Interviewer: The target is uL18, a protein of the bacterial large ribosomal subunit. Where does the minibinder sit?

Designer: It lies across the target's beta strands and reaches the neighboring loops and helices. Every structure and outcome here is computed, and none is measured.

Interviewer: The target sequence is MVSKVSVTRRAGRVRRKLKAVATERPRLSVYRSSKHIYAQVIDDVKGHTLAAASSLDKDLREKLKTGADVDAAGVVGKLIAERAKKAGIDKVVFDRGPYIYHGRVKALADAAREGGLEF

The binder starts as SEELKRELKKLIEEIKEVAKRKGYELEVFLRPKKYENGFAMIHILFVVEFPSGDFEMRSLFAEEGDEDARYRLAIESAKRYKKYLEEVNQ

Folding the sequences together gives this model.
């Protein structure tokens, strides 16, 4: 395996009931750089990443000439949907972060919906 | 506090310098998140690509009811990541 996803949770005292109510669905979160695009499905209640995908993934190397374009974003969107479904997740909240909903971000979201994620 | 926010940003720059010295490519995404019901956290995503062609995505979550405590936990966790990155050899 040429990729690894890990999570380190650091938490102090937190009001657990507020946390559970605030984070009903896992969150599909998008990150991008000049070279790549990344996605995670995050369980905010447990502080866990449930699924992840990126243009760096070995599974995508043969498909992608670059990690920086709309086509790459679509491929990553389909992959994150596939991996989320394998983890038992079909309903998410989309989190575009600080990005405008267009271009690569929109392409990832559209492909994730086509792959079966509801949001 | 603004001092803790500046400290965290400075630490992130130090982590990027470690990656640069070792020939790694590193992206860092700092995402404070606050919900309407008062729950809040700080999420830091580190994505490192090694010269070997391997990569790693590591998420750190700092969850405190107090903003300063959240930043102190984020700083502590990022210091551990810095040490990890200094010690890893790929």
């Amino acid at each position: 395996m040429v990729s690894k996803v890990s999570v380190t949770r650091r938490a102090g005292r937190v009001r657990r009931k507020l946390k559970a109510v605030a984070t009903e669905r896992p969150r599909l979160s998008v990150y991008r750089s000049s070279k790549h695009i990344y996605a995670q499905v995050i369980d905010d209640v447990k502080g866990h990443t449930l699924a992840a995908a990126s243009s760096l993934d070995k599974d995508l190397r043969e498909k992608l000439k670059t990690g920086a374009d709309v086509d790459a974003a679509g491929v990553v969107g389909k992959l994150i949907a596939e991996r989320a479904k394998k983890a038992g997740i079909d309903k998410v909240v989309f989190d575009r972060g600080p990005y405008i909903y267009h271009g690569r971000v929109k392409a990832l979201a559209d492909a994730a919906r086509e792959g079966g994620l509801e949001f | 506090s603004e001092e803790l926010k500046r400290e965290l940003k400075k630490l992130i720059e130090e982590i990027k310098e470690v990656a640069k010295r070792k020939g790694y490519e590193l992206e860092v995404f700092l995402r404070p998140k606050k919900y309407e019901n008062g729950f809040a956290m700080i999420h830091i995503l580190f994505v490192v690509e090694f010269p070997s062609g391997d990569f790693e995505m590591r998420s750190l979550f700092a969850e405190e009811g107090d903003e300063d405590a959240r930043y102190r936990l984020a700083i502590e966790s990022a210091k551990r990541y810095k040490k990890y990155l200094e010690e890893v050899n790929q």

The first candidate combines E27->L, L45->S and V47->I. What do those positions touch?

Designer: Binder E27, on the first strand, meets target S33. On the second strand, L45 touches target Y31 and Q40, and V47 touches target Y38. The candidate ranks far lower. S45 hydrogen-bonds to Y31 and Q40, but the binder shifts and its E25 loses a salt bridge to target K35. No single mutation can be blamed.

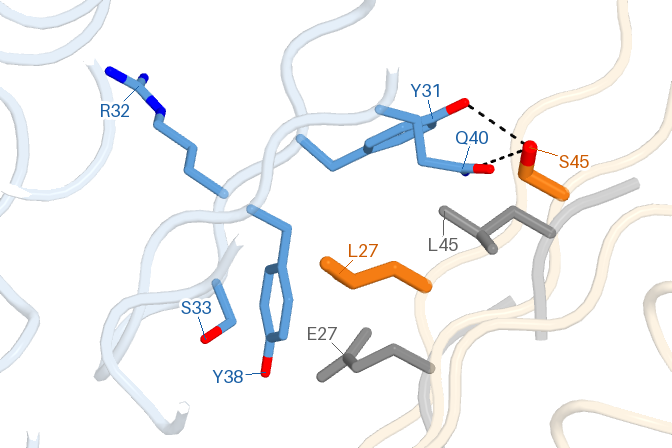
E27->L and L45->S near target Y31, S33, Y38 and Q40, with old side chains gray, new ones orange and target residues blue. Only one of the repeated predictions is pictured each time, with dashes for its possible hydrogen bonds; a bond that most other predictions lack is treated as absent in the text.

Interviewer: What about F61->Q with E63->N?

Designer: Binder F61, on the third strand, contacts target R9, R10, I42 and G47, while loop residue E63 forms a salt bridge with target K19. The pair is predicted to improve binding, and this becomes the parent sequence. Q61 keeps only G47, and N63 hydrogen-bonds to the backbone of target D44 and V45. Those bonds may explain the gain, though neither mutation is tested alone.

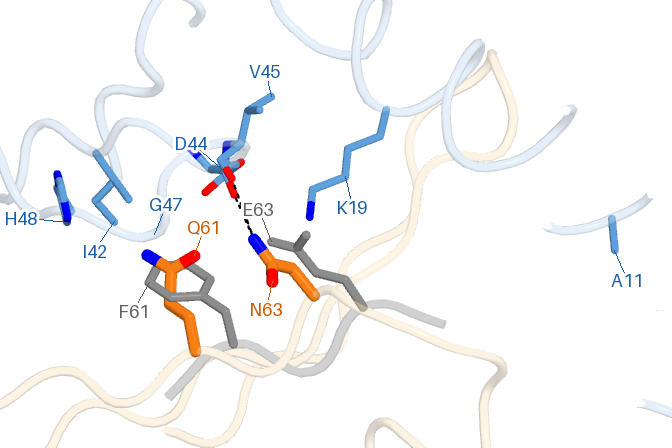
F61->Q and E63->N with target K19, I42, D44, V45 and G47.

Interviewer: And R31->D, on the first strand?

Designer: The arginine lies against target Y31 and P98 and hydrogen-bonds to Y99 and the V30 backbone. Predicted binding is stronger with aspartate, so it carries forward. D31 hydrogen-bonds to target Y31, and binder E27 gains bonds to target S33 and Y38, which may outweigh the lost contacts.

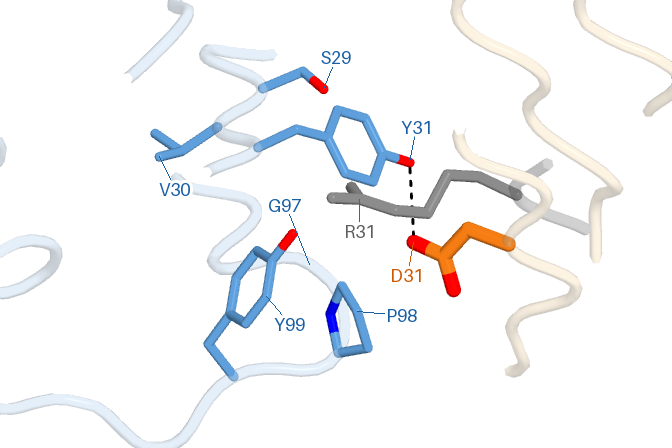
R31->D with target V30, Y31, P98 and Y99.

Interviewer: How do F39->R and E49->W fare?

Designer: Both are on the second strand. F39 touches target A22, while E49 meets target L56 and forms a salt bridge with R61. The pair is predicted to be very damaging. R39 hardly reaches the target, W49 keeps only L56, and the binder moves. Losing the charge pair probably contributes.

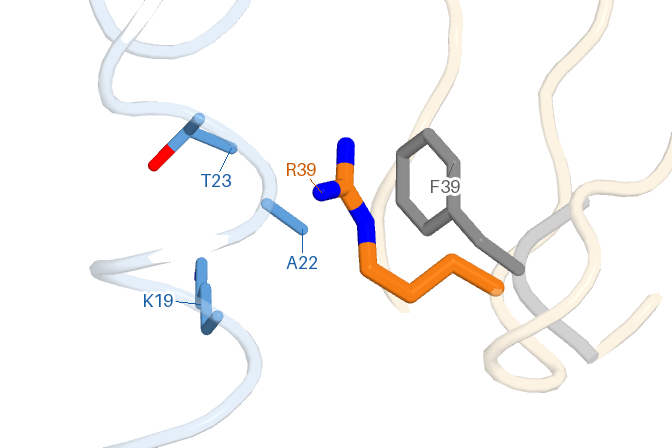
F39->R beside target K19, A22 and T23.

Interviewer: Next come D31->R, M41->L and R80->K.

Designer: Binder D31 bonds to target Y31, second-strand M41 touches target R27, and R80, on the second helix, has no steady partner. The candidate ranks about level, so the parent sequence stays. The binder shifts, R31 recovers its former contacts, L41 meets target D44, and K80 remains unengaged.

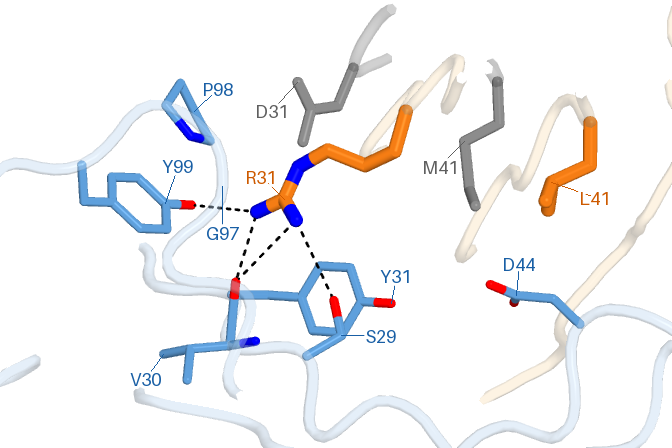
D31->R and M41->L with target Y31, D44, P98 and Y99.

Interviewer: And just D31->R and M41->L, at those same contacts with target Y31 and R27?

Designer: Predicted binding is again about unchanged, suggesting that R80->K matters little. Binder Y35 gains a hydrogen bond to target D44 while binder E27 loses its own bonds, so the changes may cancel. Neither mutation is kept here.

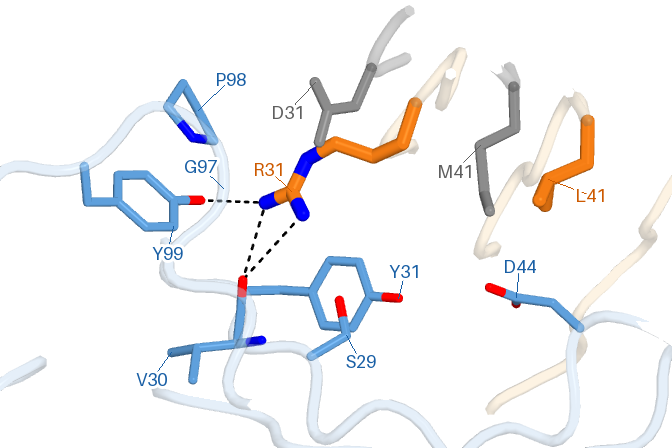
D31->R and M41->L near target V30, Y31 and D44.

Interviewer: What happens with F39->W and H43->W?

Designer: Binder F39 touches target A22, and second-strand H43 hydrogen-bonds to target R27 and Y31. The pair is predicted to destabilize the complex greatly. W39 adds target L18, and W43 touches target Y31 and I42 without either hydrogen bond. The binder is displaced, perhaps by the larger rings.

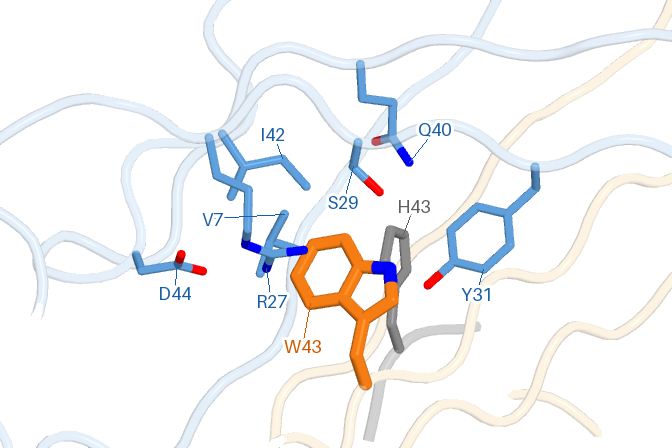
H43->W among target R27, Y31, Q40 and I42.

Interviewer: Take E49->Y alone, where the glutamate meets target L56 and pairs with R61.

Designer: Predicted binding is much weaker. Tyrosine still touches L56 and even hydrogen-bonds to R61, but it is neutral. That suggests the target's arginine favors a negatively charged partner.

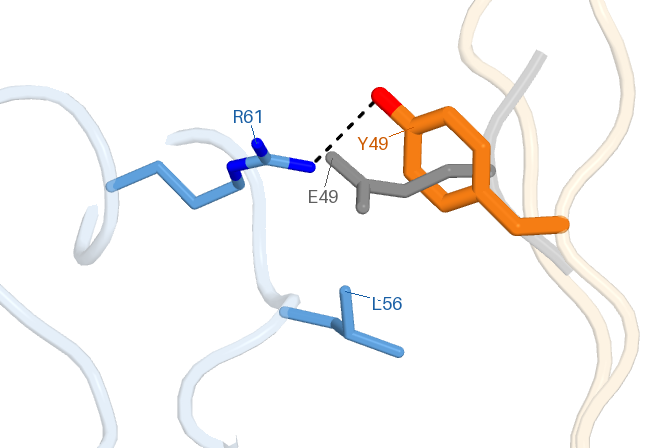
E49->Y beside target L56 and R61.

Interviewer: What of L45->I, where the leucine rests against target Y31?

Designer: It ranks far lower. Isoleucine keeps that contact, but the binder shifts, separating its E49 from target L56 and its F55 from target D57. Branching closer to the backbone may fit this spot poorly.

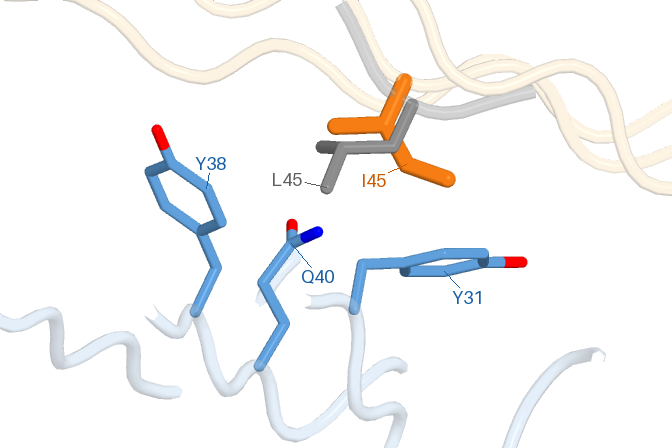
L45->I with target Y31, Y38 and Q40.

Interviewer: And H43->L, at the histidine bonded to target R27 and Y31?

Designer: It is predicted to impair binding severely. Leucine still lies against Y31, but its side chain cannot hydrogen-bond. Nonpolar contact alone seems insufficient here.

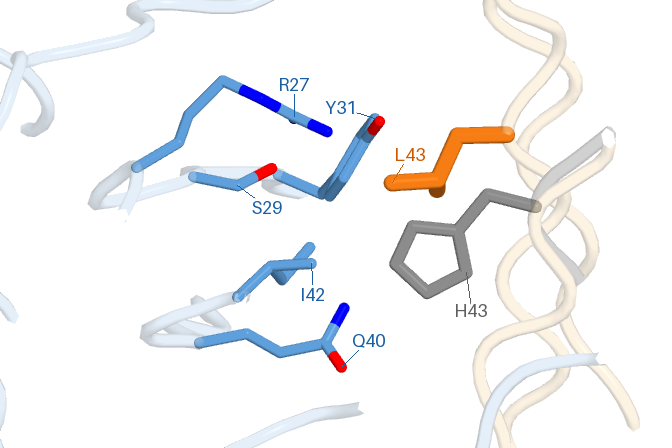
H43->L with target R27, S29 and Y31.

Interviewer: Suppose H43->S comes with E27->I.

Designer: Along with the histidine's bonds, that involves those from binder E27 to target S33 and Y38. The candidate ranks lower. Both new side chains only graze their partners. Serine is probably too short and isoleucine lacks a polar group, but their effects cannot be separated.

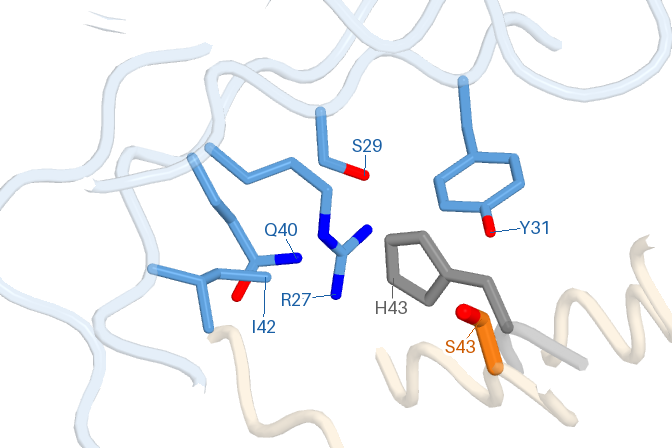
H43->S with target R27, Y31 and Q40.

Interviewer: What does A78->S do?

Designer: This alanine sits on the binder's second helix, with no steady target contact. The mutation is predicted to be tolerated, with no clear gain, and is not kept. Serine makes no lasting contact either, which likely explains the result.

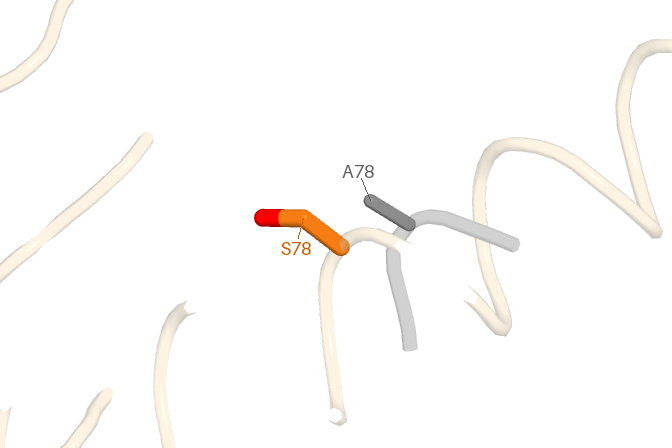
A78->S, with no target residue close enough to draw.

Interviewer: Now consider D31->R, M41->L and Q61->F together.

Designer: Binder D31 and M41 meet target Y31 and R27, while Q61 only brushes target R27, I42, D44 and G47. The combination is predicted to be advantageous and becomes the parent sequence. The binder resettles, with R31 regaining its contacts, L41 against target D44, and F61 against target I42, G47 and H48. Since the first two mutations were neutral as a pair, phenylalanine makes the difference in this background, probably by covering that patch with its nonpolar ring.

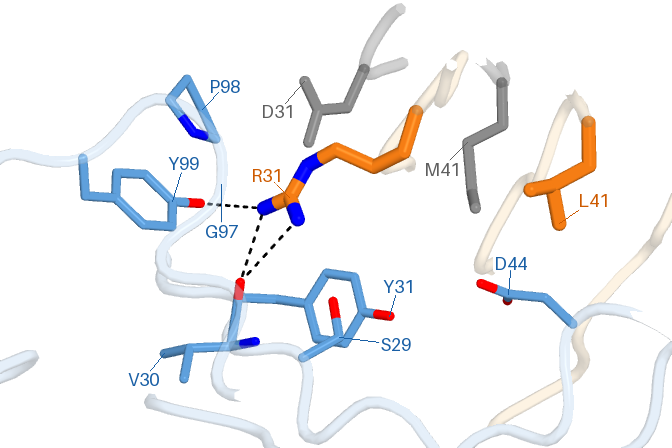
D31->R and M41->L with target V30, Y31, D44 and Y99.

Interviewer: From there, what about L41->Y and M57->Q?

Designer: Binder L41 touches target D44, and third-strand M57 lies across target Y38 and Q40. Predicted binding is far weaker. Y41 hydrogen-bonds to target R27, and Q57 bonds to Q40 but leaves Y38. The new bonds may not repay the lost methionine packing, although tyrosine's bulk could also be responsible.

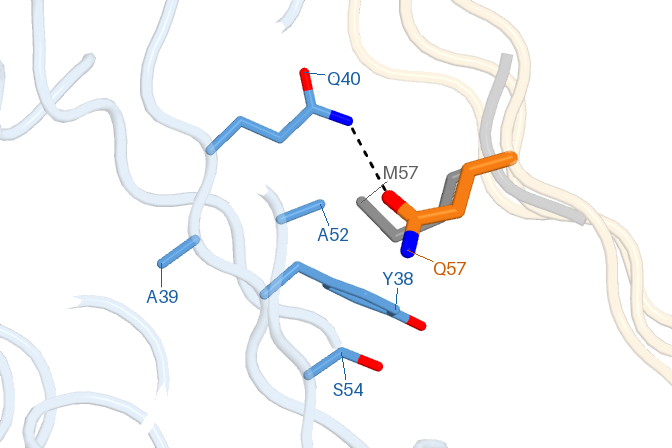
M57->Q near target Y38, Q40 and A52.

Interviewer: And E27->D with N37->S?

Designer: Binder E27 now touches target S33, and loop residue N37 touches L18 and V21 on a target helix. The ranking hardly moves, and the parent sequence stands. D27 hydrogen-bonds to target S33 and Y38, while S37 keeps only L18, possibly an even trade.

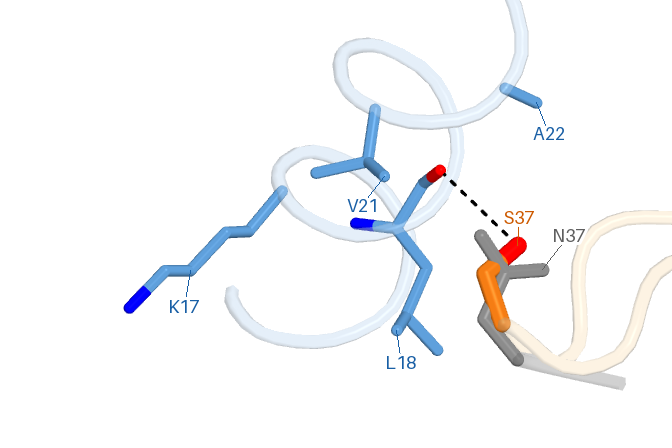
N37->S beside target L18 and V21.

Interviewer: How does F29->V do?

Designer: This first-strand ring contacts target Y31, R32 and Y38. Valine is predicted to destabilize the complex substantially. It reaches only Y31, and binder E27 loses target S33. A small side chain apparently cannot span the two tyrosines.

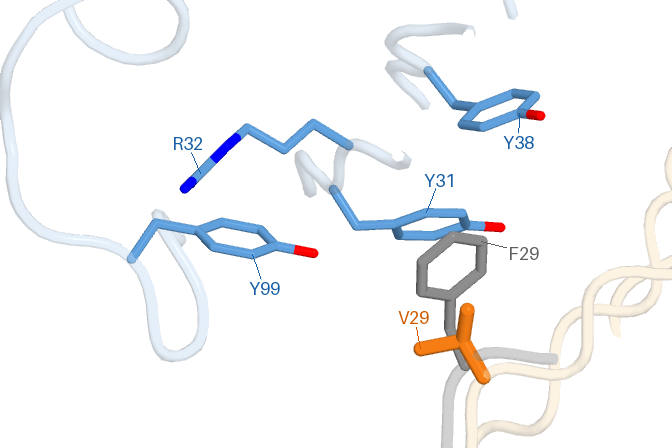
F29->V with target Y31, R32 and Y38.

Interviewer: What about N37->V, F39->W and F61->H?

Designer: Binder N37 meets target L18 and V21, F39 meets target A22, D44 and V45, and F61 covers target I42, G47 and H48. This candidate ranks much lower. V37 keeps L18, W39 turns to target K19, and H61 bonds to the G47 backbone but loses I42 and H48. Reduced nonpolar contact is a plausible shared cause.

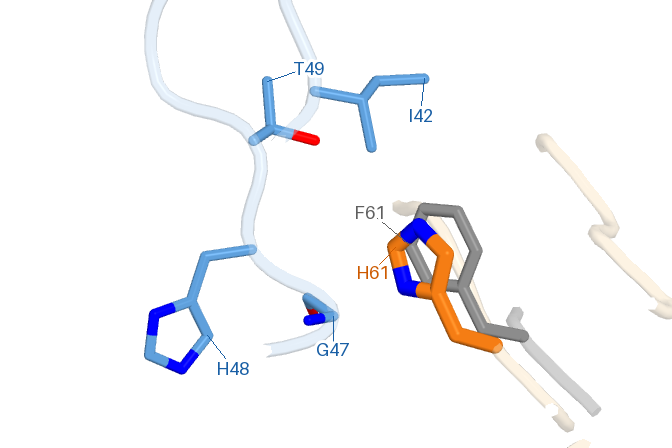
F61->H with target I42, G47 and H48.

Interviewer: And N37->M with F61->N, starting from those same contacts?

Designer: They are predicted to impair binding greatly. The binder shifts, M37 only skims target L18 and K19, and N61 holds just a hydrogen bond to the target's G47 backbone. Losing the ring may matter, though that change is not isolated.

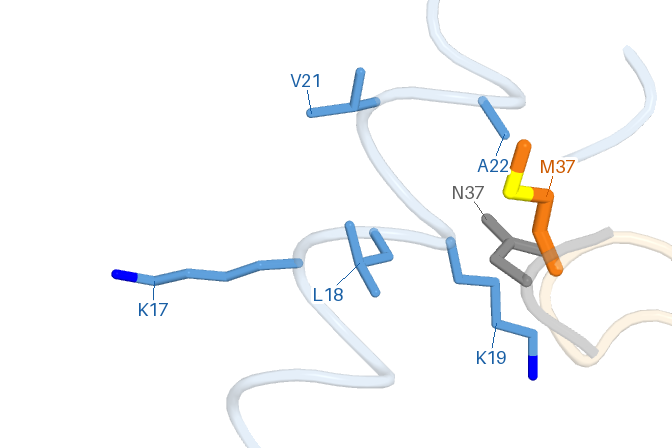
N37->M near target L18, K19 and V21.

Interviewer: Which design ranks highest overall?

Designer: The one produced by D31->R, M41->L and Q61->F. Because positions 31 and 61 return to their original residues, it differs from the start only by M41->L and E63->N, yet its predicted binding is far stronger and its interface is modelled with confidence.

Its sequence is SEELKRELKKLIEEIKEVAKRKGYELEVFLRPKKYENGFALIHILFVVEFPSGDFEMRSLFANEGDEDARYRLAIESAKRYKKYLEEVNQ

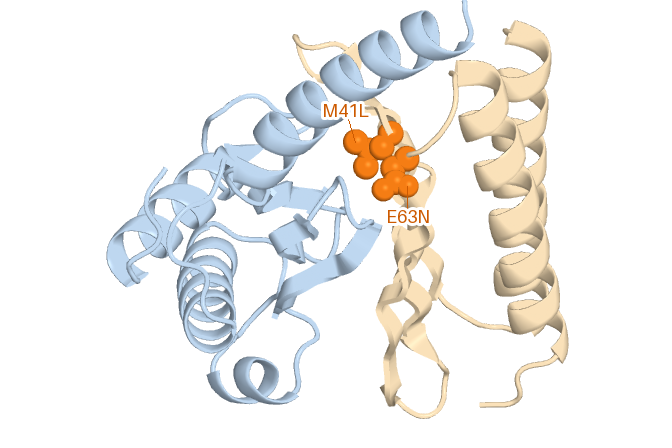
The final complex, with the target pale blue, the binder pale orange and the side chains changed by M41->L and E63->N as orange spheres.

Interviewer: So what does this target want from a binder?

Designer: The predictions favor a sheet fitted closely around target Y31 and Y38. On the binder, that means an aromatic ring at 29, a hydrogen-bonding histidine at 43, leucine at 45 and, less certainly, methionine at 57. Farther out, they favor glutamate at 49 facing target R61, and phenylalanine at 61 over target I42, G47 and H48. Binder F39, L41 and N63 gather around target D44, though their support comes only from combined mutations. Position 31 can take arginine or aspartate, and conservative changes look tolerated at 27, 37, 78 and 80.

The predictions argue against shrinking the ring at 29, putting leucine at 43 or isoleucine at 45, and removing the charge at 49. Every candidate with tryptophan at 39, 43 or 49 also ranks far lower, and an added hydrogen bond is no assurance of stronger predicted binding when packing or a salt bridge is lost.